# Mutating a nanobody against a ubiquitin-like domain

The target is a eukaryotic ubiquitin-like domain-containing protein. Its site combines helix, strand and loop residues, with exposed hydrophobic side chains bordered by charged ones. The binder is a 126-residue nanobody.

Target sequence: MQIFVKNVIGKTLTIDIDSLEKETTFHLKQKIEKREAIEPDNQRLIYGSKQLVDEKTLAEQGIHNLATIHMVLRLPGGNM

Starting nanobody: DVQLVESGGGLVQAGGSLRVSCAASGRTSSILVLGWFRQAPGKEREFVAAIIWFSGVTYYADSVKGRFTISRDSAKNTVYLQMNSLKPEDTAVYYCAAIAPGEVDDVTDPSAYKYWGQGTQVTVSS

Co-folded model of the target and the binder:
Amino acid sequence: MQIFVKNVIGKTLTIDIDSLEKETTFHLKQKIEKREAIEPDNQRLIYGSKQLVDEKTLAEQGIHNLATIHMVLRLPGGNM
Amino acid sequence: DVQLVESGGGLVQAGGSLRVSCAASGRTSSILVLGWFRQAPGKEREFVAAIIWFSGVTYYADSVKGRFTISRDSAKNTVYLQMNSLKPEDTAVYYCAAIAPGEVDDVTDPSAYKYWGQGTQVTVSS
Repeated sequence: MQIFVKNVIGKTLTIDIDSLEKETTFHLKQKIEKREAIEPDNQRLIYGSKQLVDEKTLAEQGIHNLATIHMVLRLPGGNM
Repeated sequence: DVQLVESGGGLVQAGGSLRVSCAASGRTSSILVLGWFRQAPGKEREFVAAIIWFSGVTYYADSVKGRFTISRDSAKNTVYLQMNSLKPEDTAVYYCAAIAPGEVDDVTDPSAYKYWGQGTQVTVSS
């Protein structure tokens, strides 16, 4: 299974996913971190119009094979 | 508010090197990204390089990749742009810019940057 992640410079990352039904958003963020050196706490992932939730699986959030996800860079949510 | 001051511009021969600096002051804890843009006479301002402040991750325009290096000294709140193998086409006013606070989906977009320096001239003679 593969999904695509568009990074903050507009380049597309191809991410290999073993199971969309088992892979969580948080695990996806960890895979992105290995490629981009951006910690999960600084990643906001968007699919369509919805922000992905760390604890949910990709499948339960409607992510299919070859879907495109957008990454938004931010400061961690608890940095106030 | 964040204030940005560039320095280090000048005249250099083609093939030479130059380092420009951007000193940040004010509410620097809110900085998400520091970037360099440049504007040649008669052209639009274009993206050169950016550094994510908290991680040190860097991005470069294709036209400068391999020749320019962006770096930071967080102790001095300063970002550097080391420019090697300079070409006449690199002649421009170089602007430092900051995204602060917020989030960003495209670091190459000048409209994402709230704070701008006054610029430093770099001139590369043939």

All structures and effects on binding here are computed estimates, not measurements. Numbering is sequential along each chain, with no antibody scheme applied.

The site includes target Val8 and Ile9 in one loop, Glu36 to Ile38, Asn42, Arg44, and the stretch from Met71 to Leu75. Each candidate carries mutations in the nanobody and is compared with the reference, the best design so far, initially the starting sequence. Target residues are always labelled as such; all others are the binder's.

## Valine 104 to isoleucine, aspartate 105 to asparagine

In CDR3, Val104 packs against target Leu73 and shares a backbone hydrogen bond with it, while Asp105 grazes target Asn7, Val8, Met71 and Val72. What do two conservative mutations do here?

The candidate scores below the reference. Both new residues keep the old contacts, but Leu32 loses target Arg74 and Ile52 loses target Ile38. The extra bulk at 104 may nudge neighboring loops.

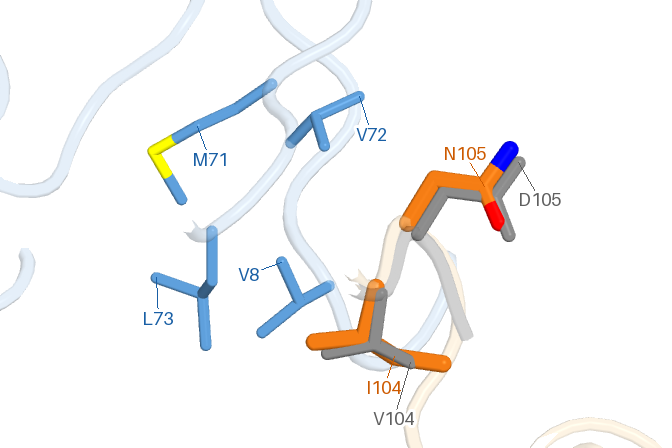
Positions 104 and 105 mutate to isoleucine and asparagine near target Val8, Val72 and Leu73, with old side chains gray, new ones orange and target residues blue. Each close-up shows one of several predicted models, with close polar atoms joined by dashes; the text counts only contacts that most of the models share.

## Phenylalanine 54 to aspartate, glycine 102 to tyrosine, valine 104 to arginine

Phe54 in CDR2 rests on target Asn42 and Leu75, Gly102 brushes target Arg74 and Leu75, and Val104 holds target Leu73. How does this patch take two charges and a new ring?

Predicted binding is far weaker, and no reliable complex emerges. Charges placed against leucines probably shed water without compensation, although Tyr102 could also contribute.

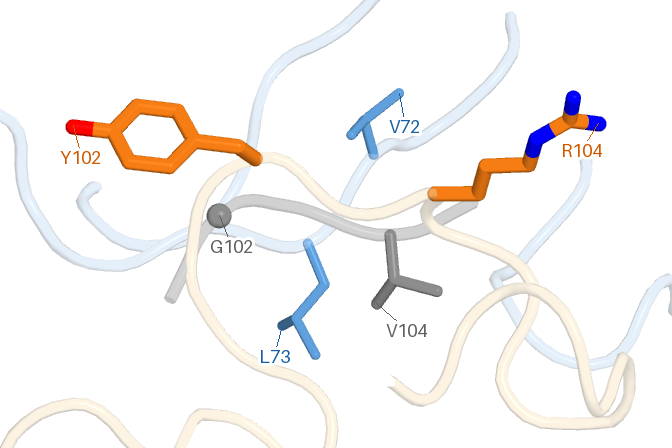
Arg104 and Tyr102, laid onto the reference pose, with target Val72 and Leu73.

## Glutamate 103 to glycine, aspartate 106 to tryptophan, valine 107 to leucine

Glu103 forms a salt bridge with target Arg44 and lies against target Val72 and Arg74. Asp106 skims target Val8, which Val107 holds through packing and a backbone hydrogen bond. What follows from shifting bulk along CDR3?

Predicted affinity falls. Trp106 reaches target Lys6, Val8 and Gly10, and Leu107 adds target Ile9. However, Gly103 makes no lasting contact and Val104 releases target Leu73, losses that likely outweigh the gains.

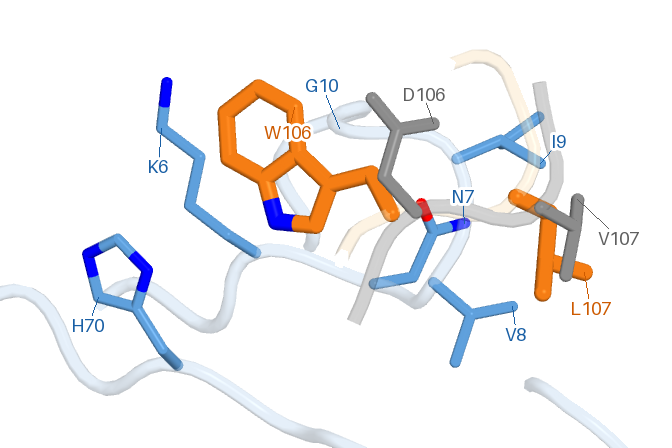
Trp106 and Leu107 with target Lys6, Val8, Ile9 and Gly10.

## Leucine 32 to tyrosine, phenylalanine 54 to tyrosine, serine 55 to glycine

Leu32 in CDR1 covers target Leu73, Arg74 and Leu75, Phe54 meets target Asn42 and Leu75, and Ser55 has no stable partner. How do tyrosines compare here?

The candidate scores far below the reference. Tyr32 shifts to target Leu75 and Pro76, and Tyr54 disengages. Despite new contacts from Val33 and Gly102 to target Leu75, the larger side chains seem to fit poorly.

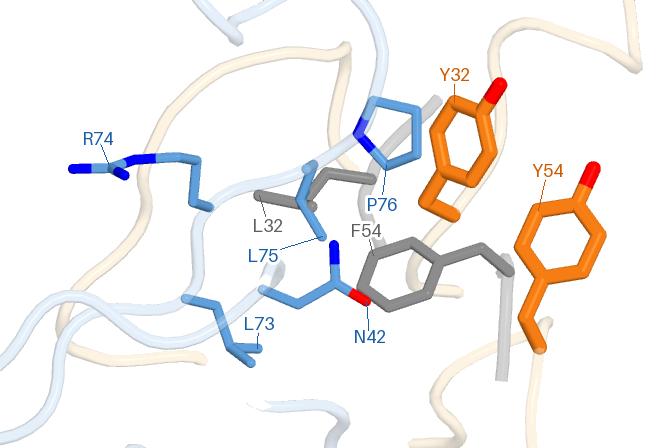
Tyr32 and Tyr54 with target Asn42 and Leu73 to Pro76.

## Tyrosine 59 to alanine, glutamate 103 to histidine

Tyr59 in CDR2 lies on target Val8 and Ile9, and Glu103 pairs with target Arg44. What happens when both change?

Predicted affinity falls sharply, leaving no dependable pose. Alanine lacks the ring's packing surface and histidine lacks the negative charge, so two anchors probably go at once.

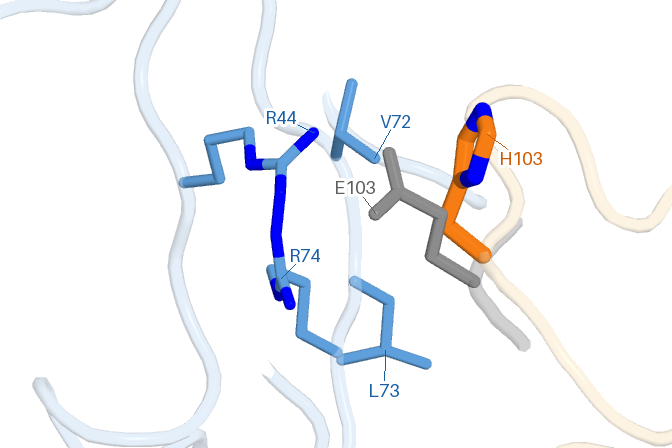
His103 with target Arg44, Val72, Leu73 and Arg74.

## Valine 104 to isoleucine, aspartate 106 to asparagine

Val104 sits on target Leu73, and Asp106 only just reaches target Val8. How does isoleucine fare with a different companion?

The pair is predicted to impair binding. Ile104 retains its contacts and Asn106 grazes target Val8 and Ile9, but Ile52 again loses target Ile38. The shared isoleucine is the natural suspect, though it is never tested alone.

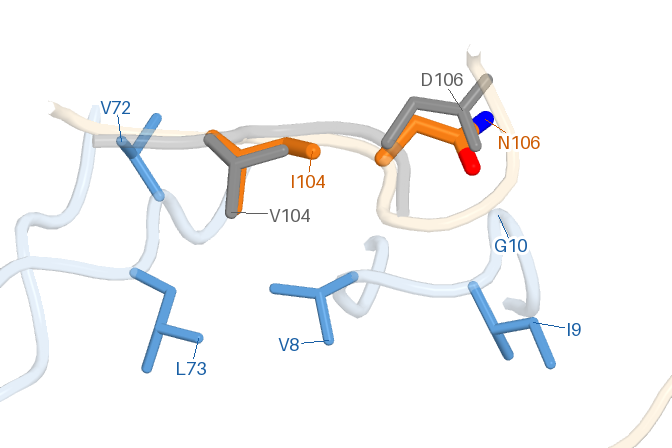
Ile104 and Asn106 with target Val8, Ile9 and Leu73.

## Tyrosine 59 to phenylalanine, glutamate 103 to tyrosine, aspartate 105 to valine

Tyr59 covers target Val8 and Ile9, Glu103 bridges to target Arg44, and Asp105 lies loosely near target Met71 and Val72. What does a less polar interface bring?

Predicted binding is weaker. Phe59 and Val105 reproduce the old contacts, and Tyr103 still meets target Val72 and Arg74. The missing salt bridge is the likeliest cost.

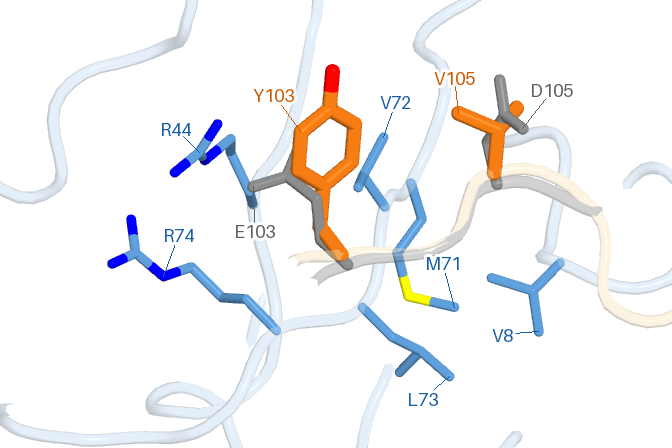
Tyr103 and Val105 with target Arg44, Met71, Val72 and Arg74.

## Tyrosine 59 to isoleucine, aspartate 105 to arginine, aspartate 106 to methionine

Tyr59 spans target Val8 and Ile9, while both aspartates make only glancing contacts, including with target Val8. What comes of exchanging the ring and lengthening the other two?

This candidate scores below the reference. Arg105 packs on target Val72 and Met106 on target Ile9 and Gly10, but Ile59 keeps only target Ile9. The reduced coverage of target Val8 may matter more.

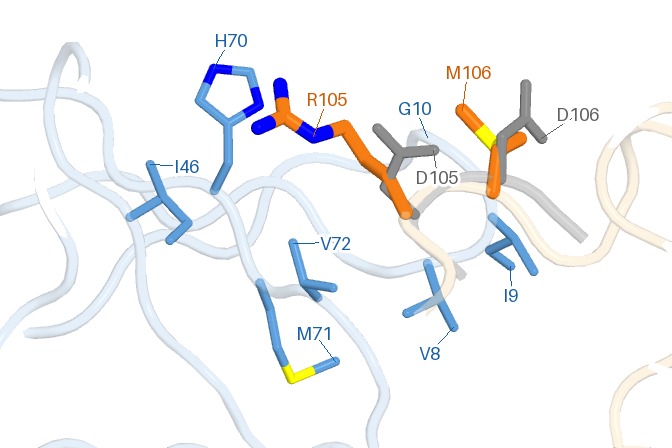
Arg105 and Met106 with target Ile9, Gly10 and Val72.

## Serine 55 to alanine, valine 57 to asparagine, threonine 108 to valine

Ser55 has no regular contact, Val57 touches target Ala37, and Thr108 touches target Ile9. How does rearranging polarity play out?

Predicted affinity falls. Ala55 brushes target Ala37 and Val108 keeps target Ile9. Asn57 trades packing for a hydrogen bond to the target Glu36 backbone, and Ile52 loses target Ile38. A bond that competes with water may not repay lost packing.

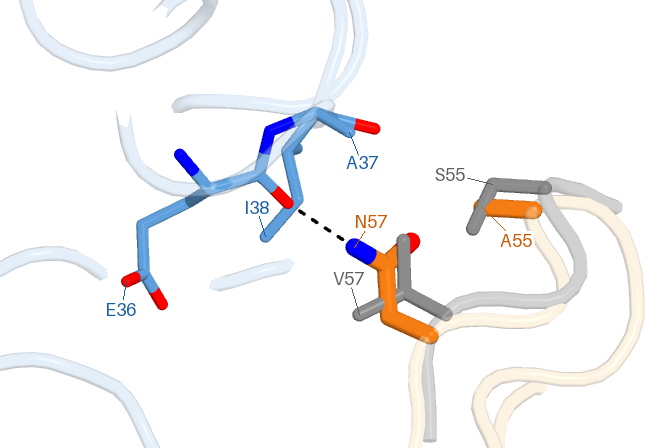
Asn57 and Ala55 with target Glu36, Ala37 and Ile38.

## Isoleucine 52 to valine, tyrosine 59 to histidine

Ile52 touches target Ile38 and Leu73, and Tyr59 touches target Val8 and Ile9. What is the effect of trimming both?

Predicted binding is much weaker. Val52 retains only target Leu73, and His59 only target Ile9. The shorter side chains presumably leave the hydrophobic surface underfilled.

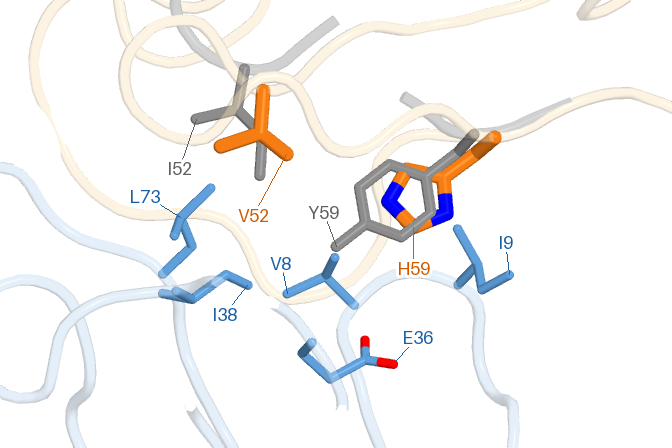
His59 and Val52 with target Val8, Ile9, Ile38 and Leu73.

## Arginine 27 to glutamate, aspartate 105 to serine

Arg27 in CDR1 has no persistent target contact, and Asp105 grazes target Asn7, Val8, Met71 and Val72. What do these charge changes do?

Predicted affinity rises, and this candidate becomes the reference. Glu27 stays unengaged and Ser105 keeps the same light touches, so contacts do not explain the gain. A small neutral residue may suit the nonpolar surroundings of 105, but either mutation could be responsible.

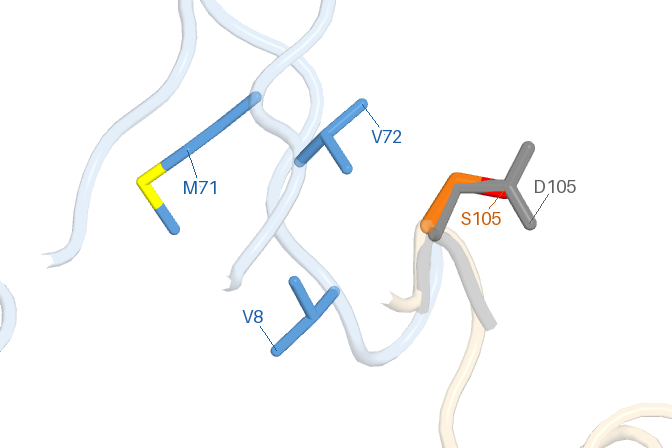
Ser105 with target Val8, Met71 and Val72.

## Tyrosine 59 to isoleucine, valine 104 to threonine, serine 105 to threonine

Tyr59 rests on target Val8 and Ile9, Val104 on target Leu73, and Ser105 lightly on their surroundings. How do three branched replacements fare?

The candidate scores far below the new reference. Thr104 keeps its contacts and Thr105 packs on target Val72, but Ile59 misses target Val8 and Glu103 packs less against target Arg44. Those losses, plus a hydroxyl beside target Leu73, plausibly add up.

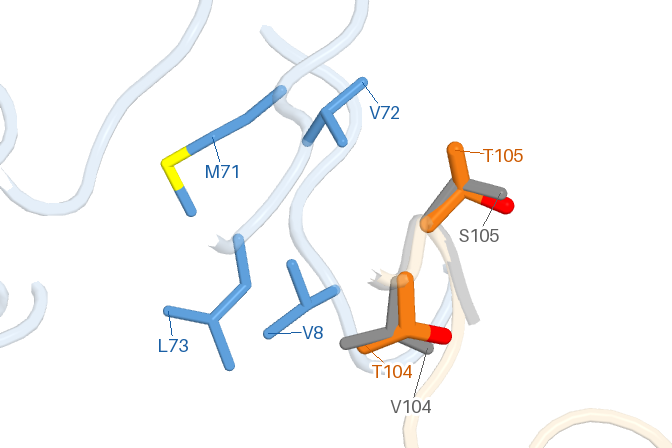
Thr104 and Thr105 with target Val8, Met71, Val72 and Leu73.

## Phenylalanine 54 to tyrosine, valine 107 to tyrosine

Phe54 contacts target Asn42 and Leu75, and Val107 is bonded and packed to target Val8. What does tyrosine offer at each?

The pair is predicted to impair binding severely, with no convincing arrangement of the complex. Both Tyr54 candidates fare badly, suggesting an unwelcome hydroxyl, though Tyr107 may also crowd the target loop.

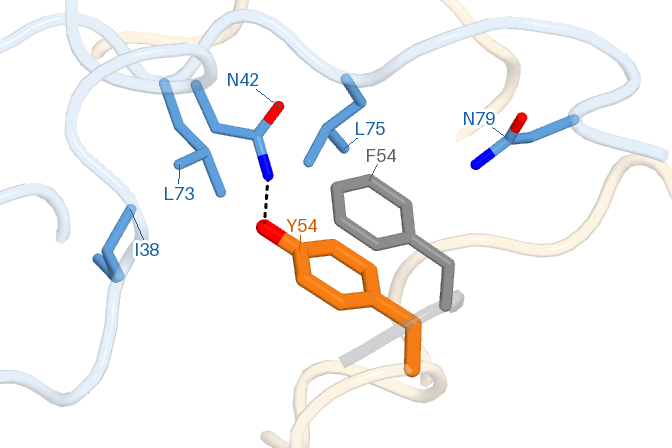
Tyr54 with target Ile38, Asn42, Leu73 and Leu75.

## Valine 57 to threonine, aspartate 106 to serine

Val57 leans on target Ala37, and Asp106 skims target Val8. How do two small hydroxyl side chains compare?

Predicted binding is weaker. Ser106 still skims target Val8, while Thr57, like Asn57, swaps packing for a bond to the target Glu36 backbone. Tyr59 gains a bond to target Glu36 and Val107 reaches target Ile9. However, Leu32 loses target Leu73 and Arg74, and Glu103 also loses the latter, suggesting a shifted fit.

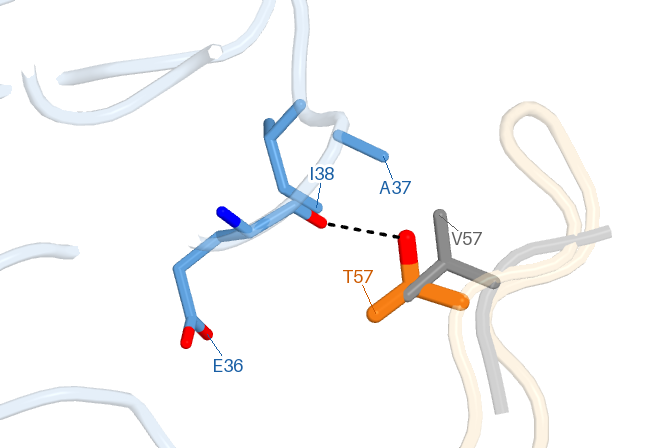
Thr57 with target Glu36, Ala37 and Ile38.

## Isoleucine 52 to glutamate, phenylalanine 54 to leucine, aspartate 106 to leucine

In the current reference, Ile52 touches target Leu73, Phe54 target Asn42 and Leu75, and Asp106, faintly, target Val8. What results from an acid and two leucines?

Predicted affinity drops steeply, and the pose is uncertain. Burying a carboxylate against target Leu73 is probably costly, and Leu54 may not fill the ring's space.

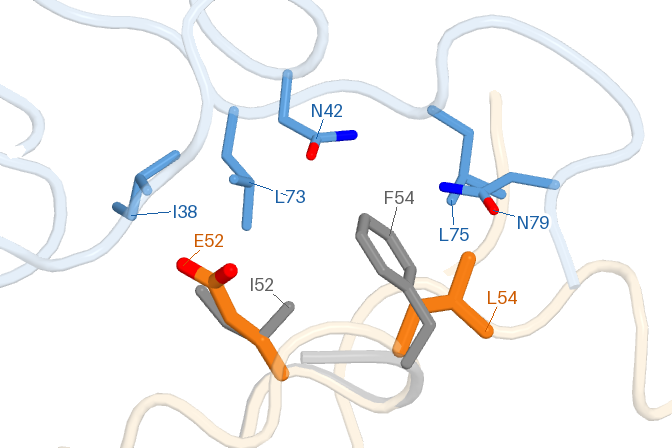
Leu54 and Glu52, laid onto the reference pose, with target Ile38, Asn42, Leu73 and Leu75.

## Isoleucine 52 to tryptophan, serine 105 to tyrosine

Ile52 meets target Leu73, while Ser105 hovers by target Val8, Met71 and Val72. What do large aromatics bring?

The candidate scores far below the reference and has no trustworthy pose. One or both rings likely exceed the available room.

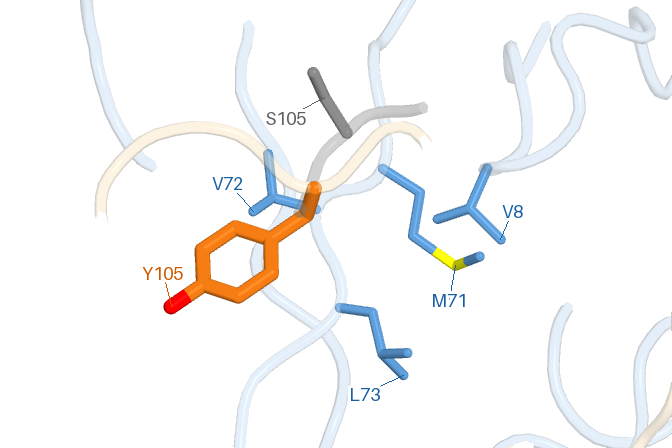
Tyr105, laid onto the reference pose, with target Val8, Met71, Val72 and Leu73.

## Valine 57 to isoleucine, aspartate 106 to asparagine, valine 107 to leucine

Val57 touches target Ala37, Asp106 grazes target Val8, and Val107 grips that same residue. What follows from two longer side chains and one less charge?

The mutations are predicted to improve binding, giving a new reference. Ile57 covers target Ala37 and Ile38, Asn106 packs on target Ile9, and Leu107 adds target Ile9 while keeping its hold on target Val8. Wider packing is the likely reason. Asn106 and Leu107 each appeared in a lower-scoring candidate, so context matters and no single mutation earns the credit.

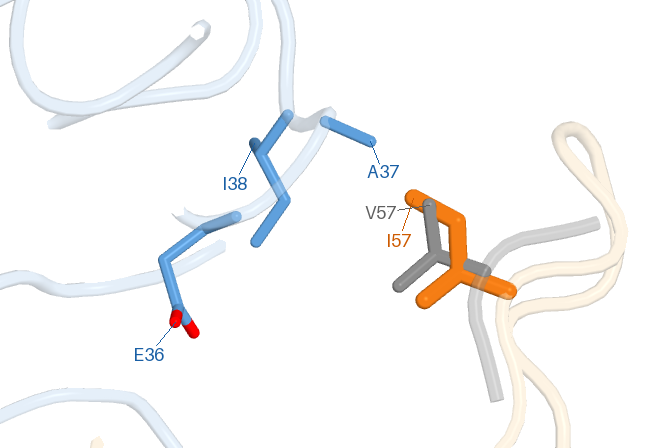
Ile57 with target Glu36, Ala37 and Ile38.

## Alanine 100 to valine, glycine 102 to threonine, proline 110 to leucine

Ala100 and Pro110 have no steady partners on the target, and Gly102 brushes target Arg74 and Leu75. How do these peripheral CDR3 mutations fare?

Predicted affinity falls. Val100 and Leu110 remain unengaged. Thr102 gains a backbone hydrogen bond with target Leu75 and Tyr59 bonds to target Glu36, but Leu32 loses target Arg74 and Asn106 loses target Ile9. Replacing glycine and proline may reshape the loop.

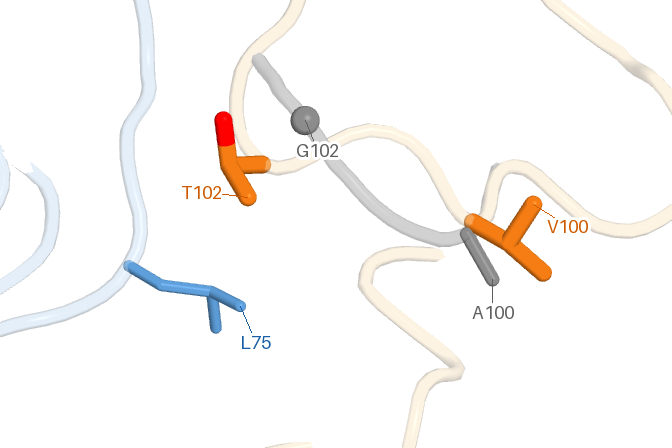
Thr102 and Val100 with target Leu75.

## The resulting design

The best design carries Glu27, Ile57, Ser105, Asn106 and Leu107, and scores above the start.

Final sequence: DVQLVESGGGLVQAGGSLRVSCAASGETSSILVLGWFRQAPGKEREFVAAIIWFSGITYYADSVKGRFTISRDSAKNTVYLQMNSLKPEDTAVYYCAAIAPGEVSNLTDPSAYKYWGQGTQVTVSS

Its modelled interface is moderately confident and includes a salt bridge from framework Asp62 to target Lys11.

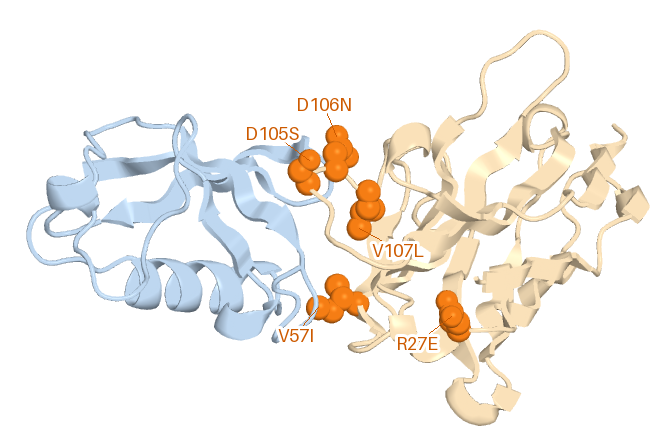
The final complex, with target pale blue, binder pale orange and mutated side chains as orange spheres.

## What the target wants from a binder

Because mutations always come in groups, preferences at single positions are inferences. The predictions favor closely fitted hydrophobic side chains: Leu32, Ile52, Phe54 and Val104 around target Leu73 and Leu75, Ile57 on target Ala37 and Ile38, and Tyr59 and Leu107 over target Val8 and Ile9. They also favor keeping Glu103 paired with target Arg44, and the backbone hydrogen bonds from 104 and 107 to target Leu73 and Val8. Small neutral residues are favored at 105, as serine, and accepted at 106, as asparagine.

The predictions argue against charges in the hydrophobic patch, smaller residues at 52 or 59, polar residues at 57, tyrosine at 54, large rings at 52 or 105, and replacing Val104. New hydrogen bonds do not rescue candidates that give up established packing.